# Point mutations in a minibinder against the ferredoxin subunit of anthranilate 1,2-dioxygenase

A phenylalanine in a loop, directly after an aspartate, marks this site on the ferredoxin subunit of anthranilate 1,2-dioxygenase from Acetobacteraceae. A second phenylalanine lies on a strand, and several acidic side chains border the pair. Every structure and binding outcome described here comes from prediction, and none has been measured.

Target sequence: MPLLPLIATTAIAEGEGQRVDTPEGAFAVFNLGGEFFVLDNTCTHGPGNLGDGFIENEEVECDFHQGRFSIRNGAATAAPCIDPVRVWDVVIQDGQICIDPKAGHYAV

Starting binder, 73 residues: SDEYQLRYMKWLYKTSRRHEEEAKTGDKEPYLRYFEERYEAVKRTPDSGSPEFRRVRQEFLEFLREAIEELKQ

Computed backbone of the complex, before any changes:
């Protein structure tokens, strides 16, 4: 089964994140120093988009309720968020950030 | 730091403008709570720092007040 391409590596500048909507769900894609990470886009506290969040110190703040998550492993790092978000292993194919949408998991 | 505070305020303003557009096509109640909470939080920040920070903060407060008024109609 081919992986799901999300977005080109060149579409996400260093230190930024982006929401990517697909038929398989919404994902938050981040570029940290040229390394790419994919998390669930929806904040676990309530409606909110992590791909549009504020990035600082390898954490992202939810754009709705100000909870924070580790970009590297999906752990909730600031209230009101308590539960982690899923993460996906990234595969770069033909300049595209790709995942297996069924392989989302909690790293913590 | 002053640099962090300005960057964060700009992000809040940009994000809130996007949420205003989202509110037009969905359930307005969570957005009304969002704007009210943001208004109170931004109002509590000091009106100090760089001229750019003070300008962005004031523009954002005016935007939030108008967004709240519009959603309550």
């Amino acid at each position: 089964m081919p992986l799901l391409p999300l977005i080109a590596t060149t579409a996400i500048a260093e230190g930024e994140g982006q929401r990517v909507d697909t038929p398989e769900g919404a994902f938050a894609v981040f570029n940290l120093g040229g390394e790419f990470f994919v998390l669930d886009n929806t904040c676990t506290h309530g409606p909110g988009n992590l791909g549009d969040g504020f990035i600082e110190n390898e954490e992202v703040e939810c754009d709705f309720h100000q909870g924070r998550f580790s970009i590297r492993n999906g752990a909730a790092t600031a209230a009101p968020c308590i539960d982690p978000v899923r993460v996906w292993d990234v595969v770069i194919q033909d300049g595209q950030i790709c995942i297996d949408p069924k392989a989302g998991h909690y790293a913590v | 730091s002053d640099e962090y505070q300005l960057r964060y305020m700009k992000w809040l303003y940009k994000t809130s403008r996007r949420h205003e557009e989202e509110a037009k096509t969905g359930d307005k109640e969570p957005y009304l709570r969002y704007f009210e909470e943001r208004y109170e939080a931004v109002k509590r920040t000091p009106d100090s720092g760089s001229p750019e920070f003070r300008r962005v903060r004031q523009e954002f407060l005016e935007f939030l007040r108008e967004a709240i008024e519009e959603l309550k109609q």

Helix 1 of the binder meets the target's Phe54 with Tyr4, Arg7, Tyr8 and Trp11, then runs past the target's Asp63 with Thr15, Arg18 and His19. The binder's His19 also joins Pro30, Tyr31 and Tyr34 of helix 2 around the loop phenylalanine, the target's Phe64. Each candidate carries one mutation and is compared with its parent, the best design up to that point.

## 1. Tyr8 to Phe

As a variant of the starting design, Tyr8 to Phe is predicted to be a weaker binder. In helix 1, the tyrosine rests against the target's Phe54 and Glu61 and hydrogen bonds to its Glu61 and Gln66. Phenylalanine preserves the packing but has no hydroxyl to make these bonds, and leaving the target's carboxylate without this donor is a likely cause of the loss. Tyr8 stays.

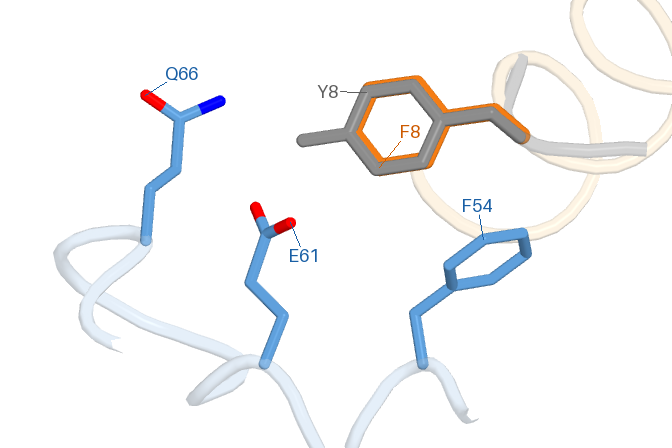
Tyr8 to Phe, with the old side chain in gray, the new one in orange and the target's Phe54, Glu61 and Gln66 in blue. In every panel, a dashed line is a polar contact in that particular model; some don't hold up in repeat predictions, and the text doesn't count them.

## 2. Glu37 to Ala

Glu37 to Ala brings no predicted change from the parent. Neither side chain at this helix 2 position makes a lasting contact with the target, so removing the charge appears to take nothing from the interface. The mutation is not kept.

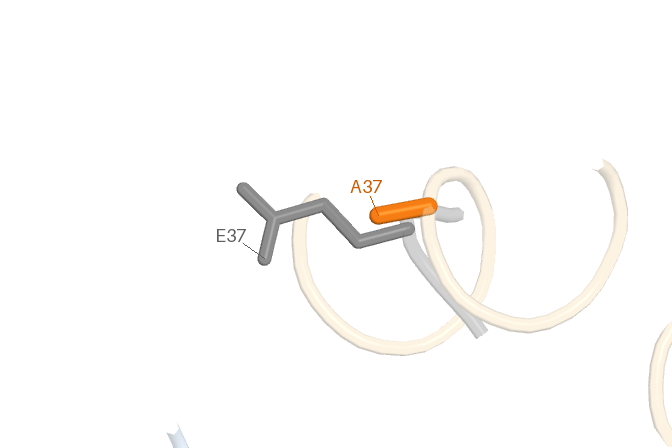
Glu37 to Ala, with no target residue near enough to be drawn.

## 3. Leu64 to Ala

Relative to the parent, Leu64 to Ala is predicted to bind better. This binder position lies in helix 3, and neither leucine nor alanine holds a contact with the target. Elsewhere, the binder's Arg38 gains a salt bridge to the target's Glu61, while the binder's Tyr8 and Arg38 lose their hydrogen bonds to the target's Gln66. The smaller side chain may let the helices settle differently, but the contacts do not establish a cause. This candidate becomes the parent.

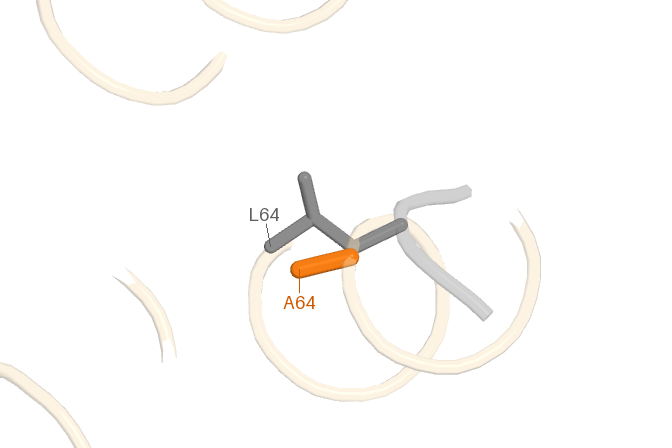
Leu64 to Ala in the binder, with no target residue within drawing range.

## 4. Glu37 to Ala

Applied to the new parent, Glu37 to Ala gives an equally effective binder in the prediction. Once again, neither residue engages the target consistently, which suggests that this glutamate contributes little in either background. The parent is unchanged.

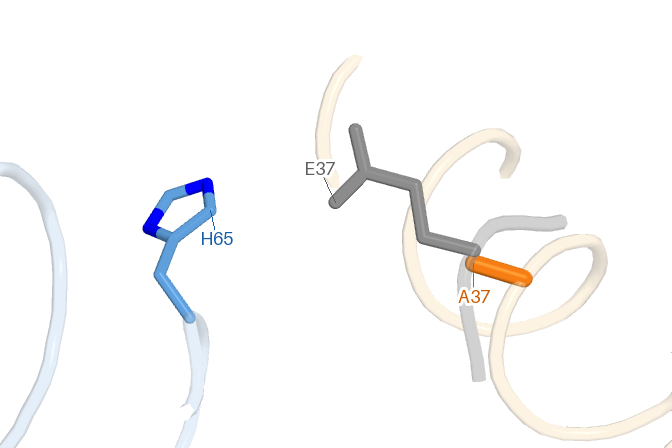
Glu37 to Ala, shown with the target's His65.

## 5. Tyr31 to His

Tyr31 to His is a large predicted regression from the parent. Both rings reach from helix 2 to the target's Phe64, but in the candidate the binder's His19 no longer packs against the target's Asp63. The more polar imidazole may be a poor lining for the pocket around a phenyl ring, and it may also disturb the other histidine there. Tyr31 is retained.

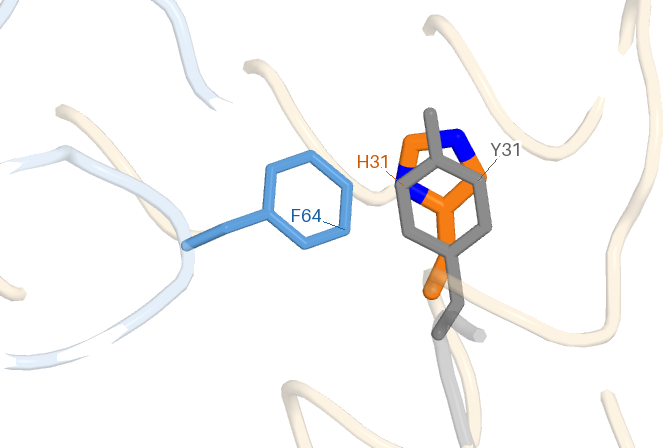
Tyr31 to His, beside the target's Phe64.

## 6. Arg18 to Asn

Relative to the parent, Arg18 to Asn is expected to bind about the same. The helix 1 arginine lies against the target's Asp52 and forms a salt bridge with its Asp63, whereas the short, neutral asparagine engages neither. The ion pair seems to add little, as often happens when water competes for the charges. The mutation is not carried forward.

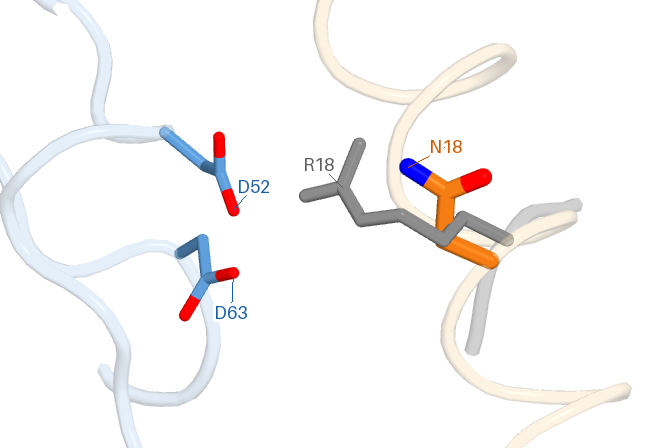
Arg18 to Asn, with the target's Asp52 and Asp63.

## 7. Tyr8 to His

The Tyr8 to His candidate is modelled as an equally effective binder. Histidine keeps the packing against the target's Phe54 and Glu61 and the hydrogen bond to that glutamate, which the binder's Trp11 now touches too. Set beside the phenylalanine result, this suggests that the position needs a hydrogen bond donor for the target's Glu61, and that either polar ring can supply one. The parent keeps tyrosine.

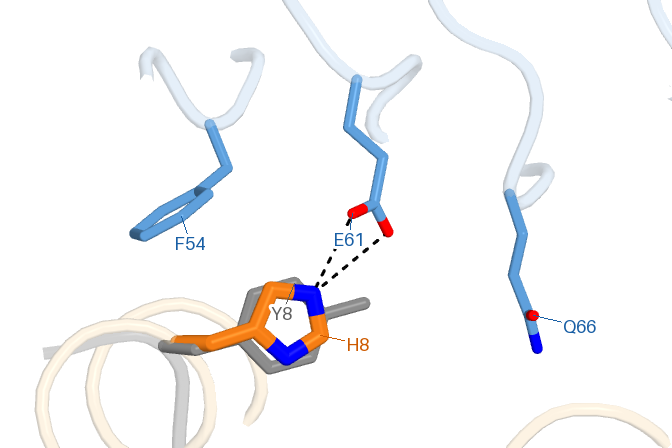
Tyr8 to His, with the target's Phe54, Glu61 and Gln66.

## 8. Arg38 to Val

Arg38 to Val produces essentially no change in predicted binding. From helix 2, arginine pairs with the target's Glu61 and leans on its Gln66, and the much shorter valine gives up these contacts. The salt bridge that appeared in candidate 3 is therefore unlikely to explain that gain by itself. Valine is not adopted.

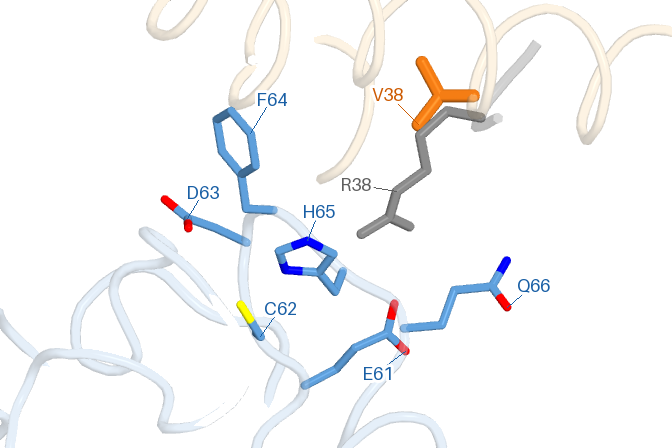
Arg38 to Val, with the target segment from Glu61 to Gln66.

## 9. His19 to Arg

Relative to the parent, His19 to Arg is predicted to bind far worse. The helix 1 histidine packs against the target's Asp63 and Phe64 and hydrogen bonds to the aspartate's backbone. Arginine still touches the phenylalanine, but trades the packing and backbone bond at the aspartate for a salt bridge. The binder's Arg38 also exchanges its salt bridge with the target's Glu61 for a hydrogen bond to the target's backbone at Phe64, and the binder's Tyr8 regains its bond to the target's Gln66.

The likely reading is that a compact ring bonded to the backbone secures this loop better than a long, flexible side chain, even one of complementary charge. His19 stays.

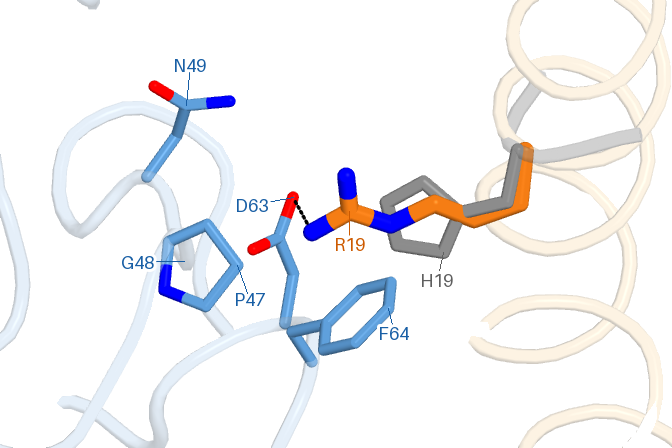
His19 to Arg, with the target's Pro47, Gly48, Asn49, Asp63 and Phe64.

## 10. Tyr4 to His

As a variant of the parent, Tyr4 to His is computed to be about as effective a binder. Either ring at this helix 1 position rests on the target's Phe54 and Glu56. Histidine adds a hydrogen bond to that glutamate, while the binder's Arg7 loses its salt bridge to it, so the changes may offset each other. The mutation is set aside.

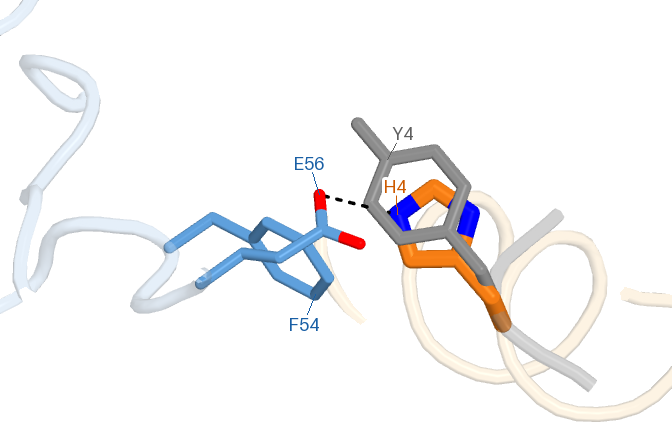
Tyr4 to His, with the target's Phe54 and Glu56.

## 11. Arg38 to Thr

Arg38 to Thr amounts to no predicted change from the parent. Like valine, threonine loses the salt bridge with the target's Glu61 and the contact with its Gln66, and the hydroxyl finds no regular partner on the target. A short side chain appears acceptable here whether polar or not. The parent stands.

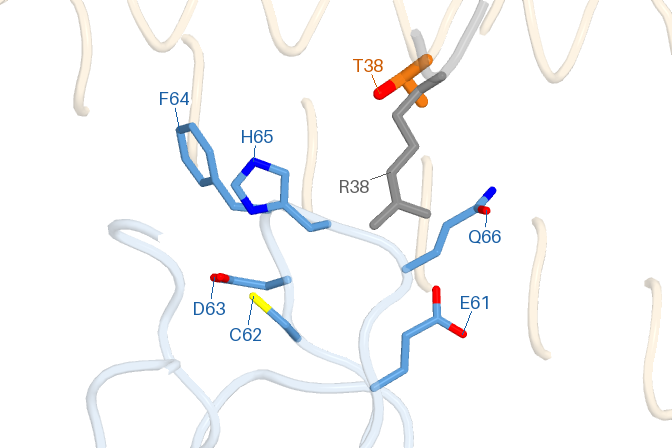
Arg38 to Thr, with the target's residues Glu61 through Gln66.

## 12. Tyr31 to Val

Compared with the parent, Tyr31 to Val is expected to bind about equally well. Valine maintains the contact with the target's Phe64, and the binder's His19 keeps its contacts. An aromatic ring thus seems unnecessary here, and the penalty for histidine more plausibly reflects its polarity or its effect on neighbours than its smaller size. Tyrosine remains in the parent.

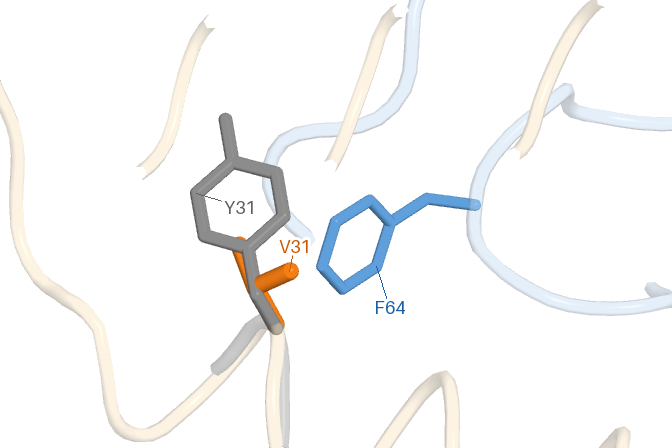
Tyr31 to Val, beside the target's Phe64.

## 13. Arg18 to Lys

Arg18 to Lys gives a binder predicted to match the parent. Arginine touches the target's Asp52 and pairs with its Asp63, while lysine forms salt bridges with each aspartate. The added ion pairing brings no evident benefit, in keeping with the tolerance of asparagine here. Lysine is not kept.

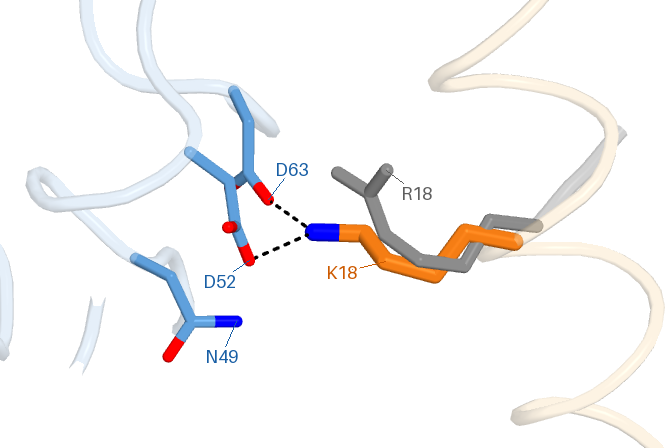
Arg18 to Lys, with the target's Asn49, Asp52 and Asp63.

## 14. Arg38 to Ala

For Arg38 to Ala, the computed result is no appreciable change. Alanine drops the contacts with the target's Glu61 and Gln66, and the binder's His19 stops packing against the target's Asp63. The same packing disappears in candidate 5, so its loss alone probably does not account for the large regression there. Arg38 remains.

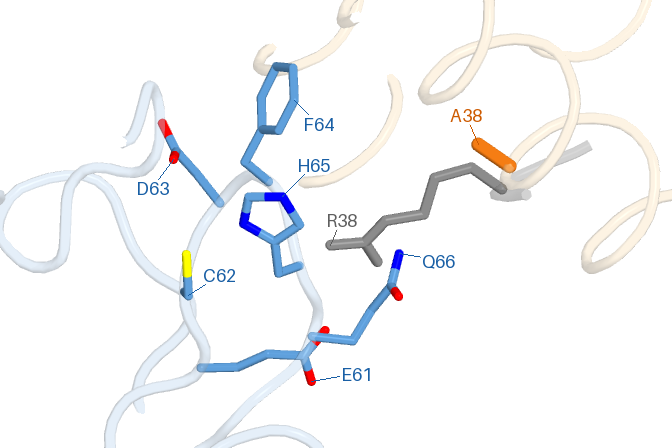
Arg38 to Ala, alongside the target's Glu61 to Gln66 segment.

## 15. Tyr34 to Met

Relative to the parent, Tyr34 to Met is predicted to bind worse. Methionine in helix 2 still touches the target's Phe64, while the binder's Arg38 moves from its salt bridge with the target's Glu61 to a hydrogen bond with the target's backbone at Asp63. Since that bridge appears dispensable, the likelier cause is that a flexible chain supports the phenyl ring less well than a rigid aromatic one. Tyr34 is retained.

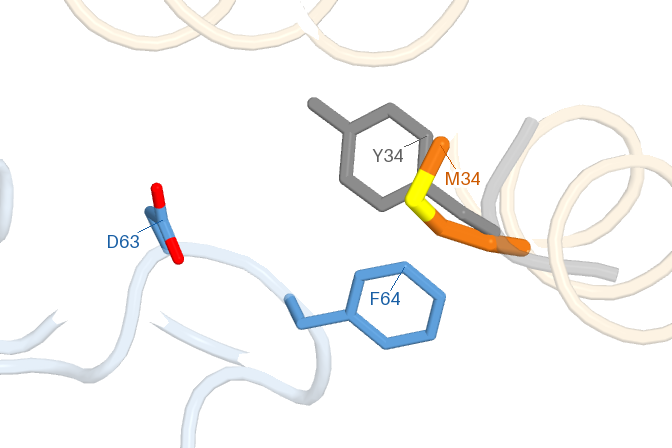
Tyr34 to Met, with the target's Asp63 and Phe64.

## 16. Tyr4 to Val

As a variant of the parent, Tyr4 to Val is predicted to be a stronger binder. Valine sits against the target's Phe54 and Glu56, just as tyrosine does, so the contacts do not explain the gain. A compact nonpolar group may fit this end of helix 1 more easily than the polar rings of tyrosine and histidine. This candidate becomes the parent and carries both Val4 and Ala64.

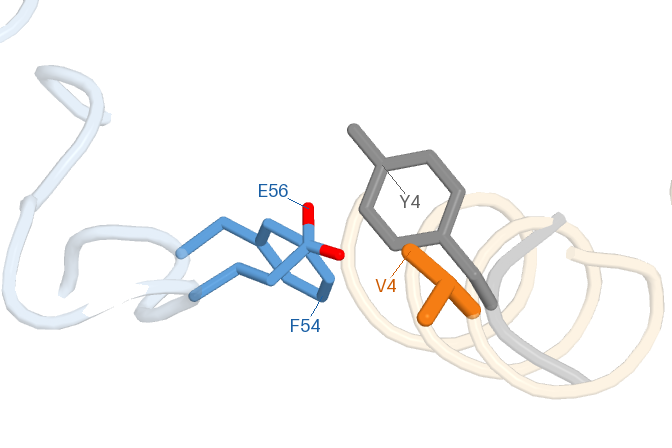
Tyr4 to Val, with the target's Phe54 and Glu56.

## 17. Arg18 to Lys

In the Val4 background, Arg18 to Lys again yields no predicted change. Here arginine already forms salt bridges with the target's Asp52 and Asp63, and lysine preserves them while losing the packing against the former. The two cations appear interchangeable, and the parent keeps arginine.

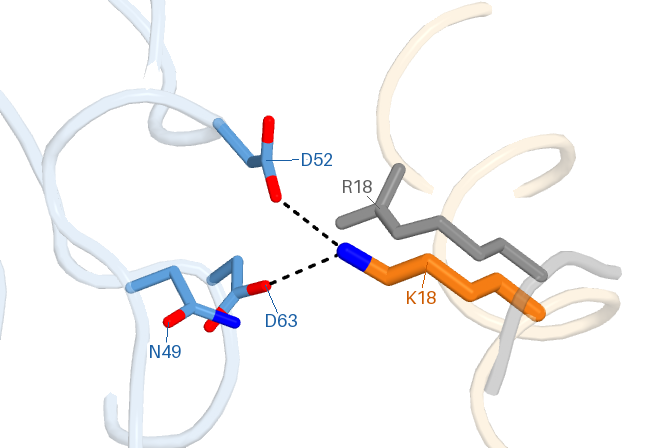
Arg18 to Lys, shown near the target's Asn49, Asp52 and Asp63.

## 18. Ser16 to Ala

Relative to the parent, Ser16 to Ala is expected to bind about the same. Neither residue at this helix 1 position stays in contact with the target. Alanine generally favors helices, and the binder's His19 gains a hydrogen bond to the target's Asp63, but no clear advantage follows. The mutation is not carried forward.

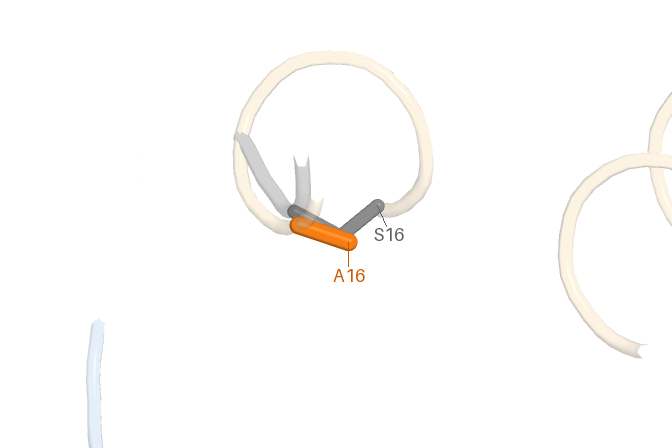
Ser16 to Ala, with no target residue close enough to appear.

## The final design and what the target favors

The best design is candidate 16, which combines Leu64 to Ala with Tyr4 to Val. It is predicted to bind far better than the starting design, and its interface is modelled with confidence.

Final sequence: SDEVQLRYMKWLYKTSRRHEEEAKTGDKEPYLRYFEERYEAVKRTPDSGSPEFRRVRQEFLEFAREAIEELKQ

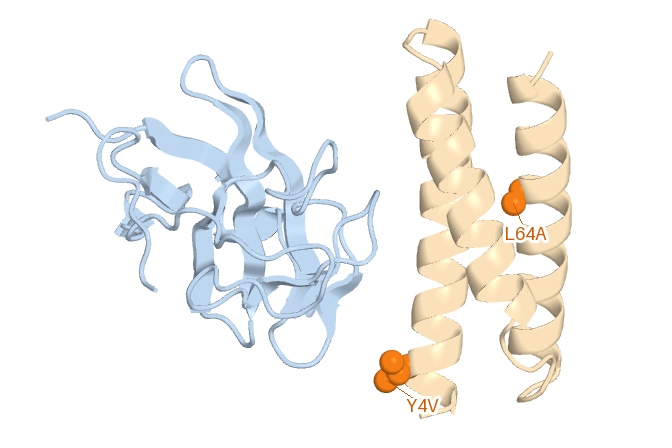
The final complex, with the target in pale blue, the binder in pale orange and the changed side chains, Val4 and Ala64, as orange spheres.

The predictions favor a binder that fits closely around the target's two phenylalanines. Around the target's Phe64, they favor a histidine at binder position 19 that bonds to the loop backbone, tyrosine or valine at 31 for hydrophobic contact, and an aromatic tyrosine at 34. At the target's Phe54, they favor a compact valine at binder position 4 and, at position 8, a tyrosine or histidine that can donate a hydrogen bond to the target's Glu61.

The binder's Arg7 and Trp11 also cover the target's Phe54 and bond to the target's backbone at Ile55 and Asp52, respectively. Like the binder's Thr15 and Pro30, they are never varied, so their importance is untested. Away from the interface, alanine is favored over leucine at binder position 64.

The substitutions to avoid, according to the predictions, are arginine at binder position 19 and histidine at 31 above all, followed by phenylalanine at 8 and methionine at 34. Although the site is acidic, the positive charge at either binder position 18 or 38 can be removed at little predicted cost. Fit around the aromatic rings and well-placed hydrogen bonds appear to matter more than additional salt bridges.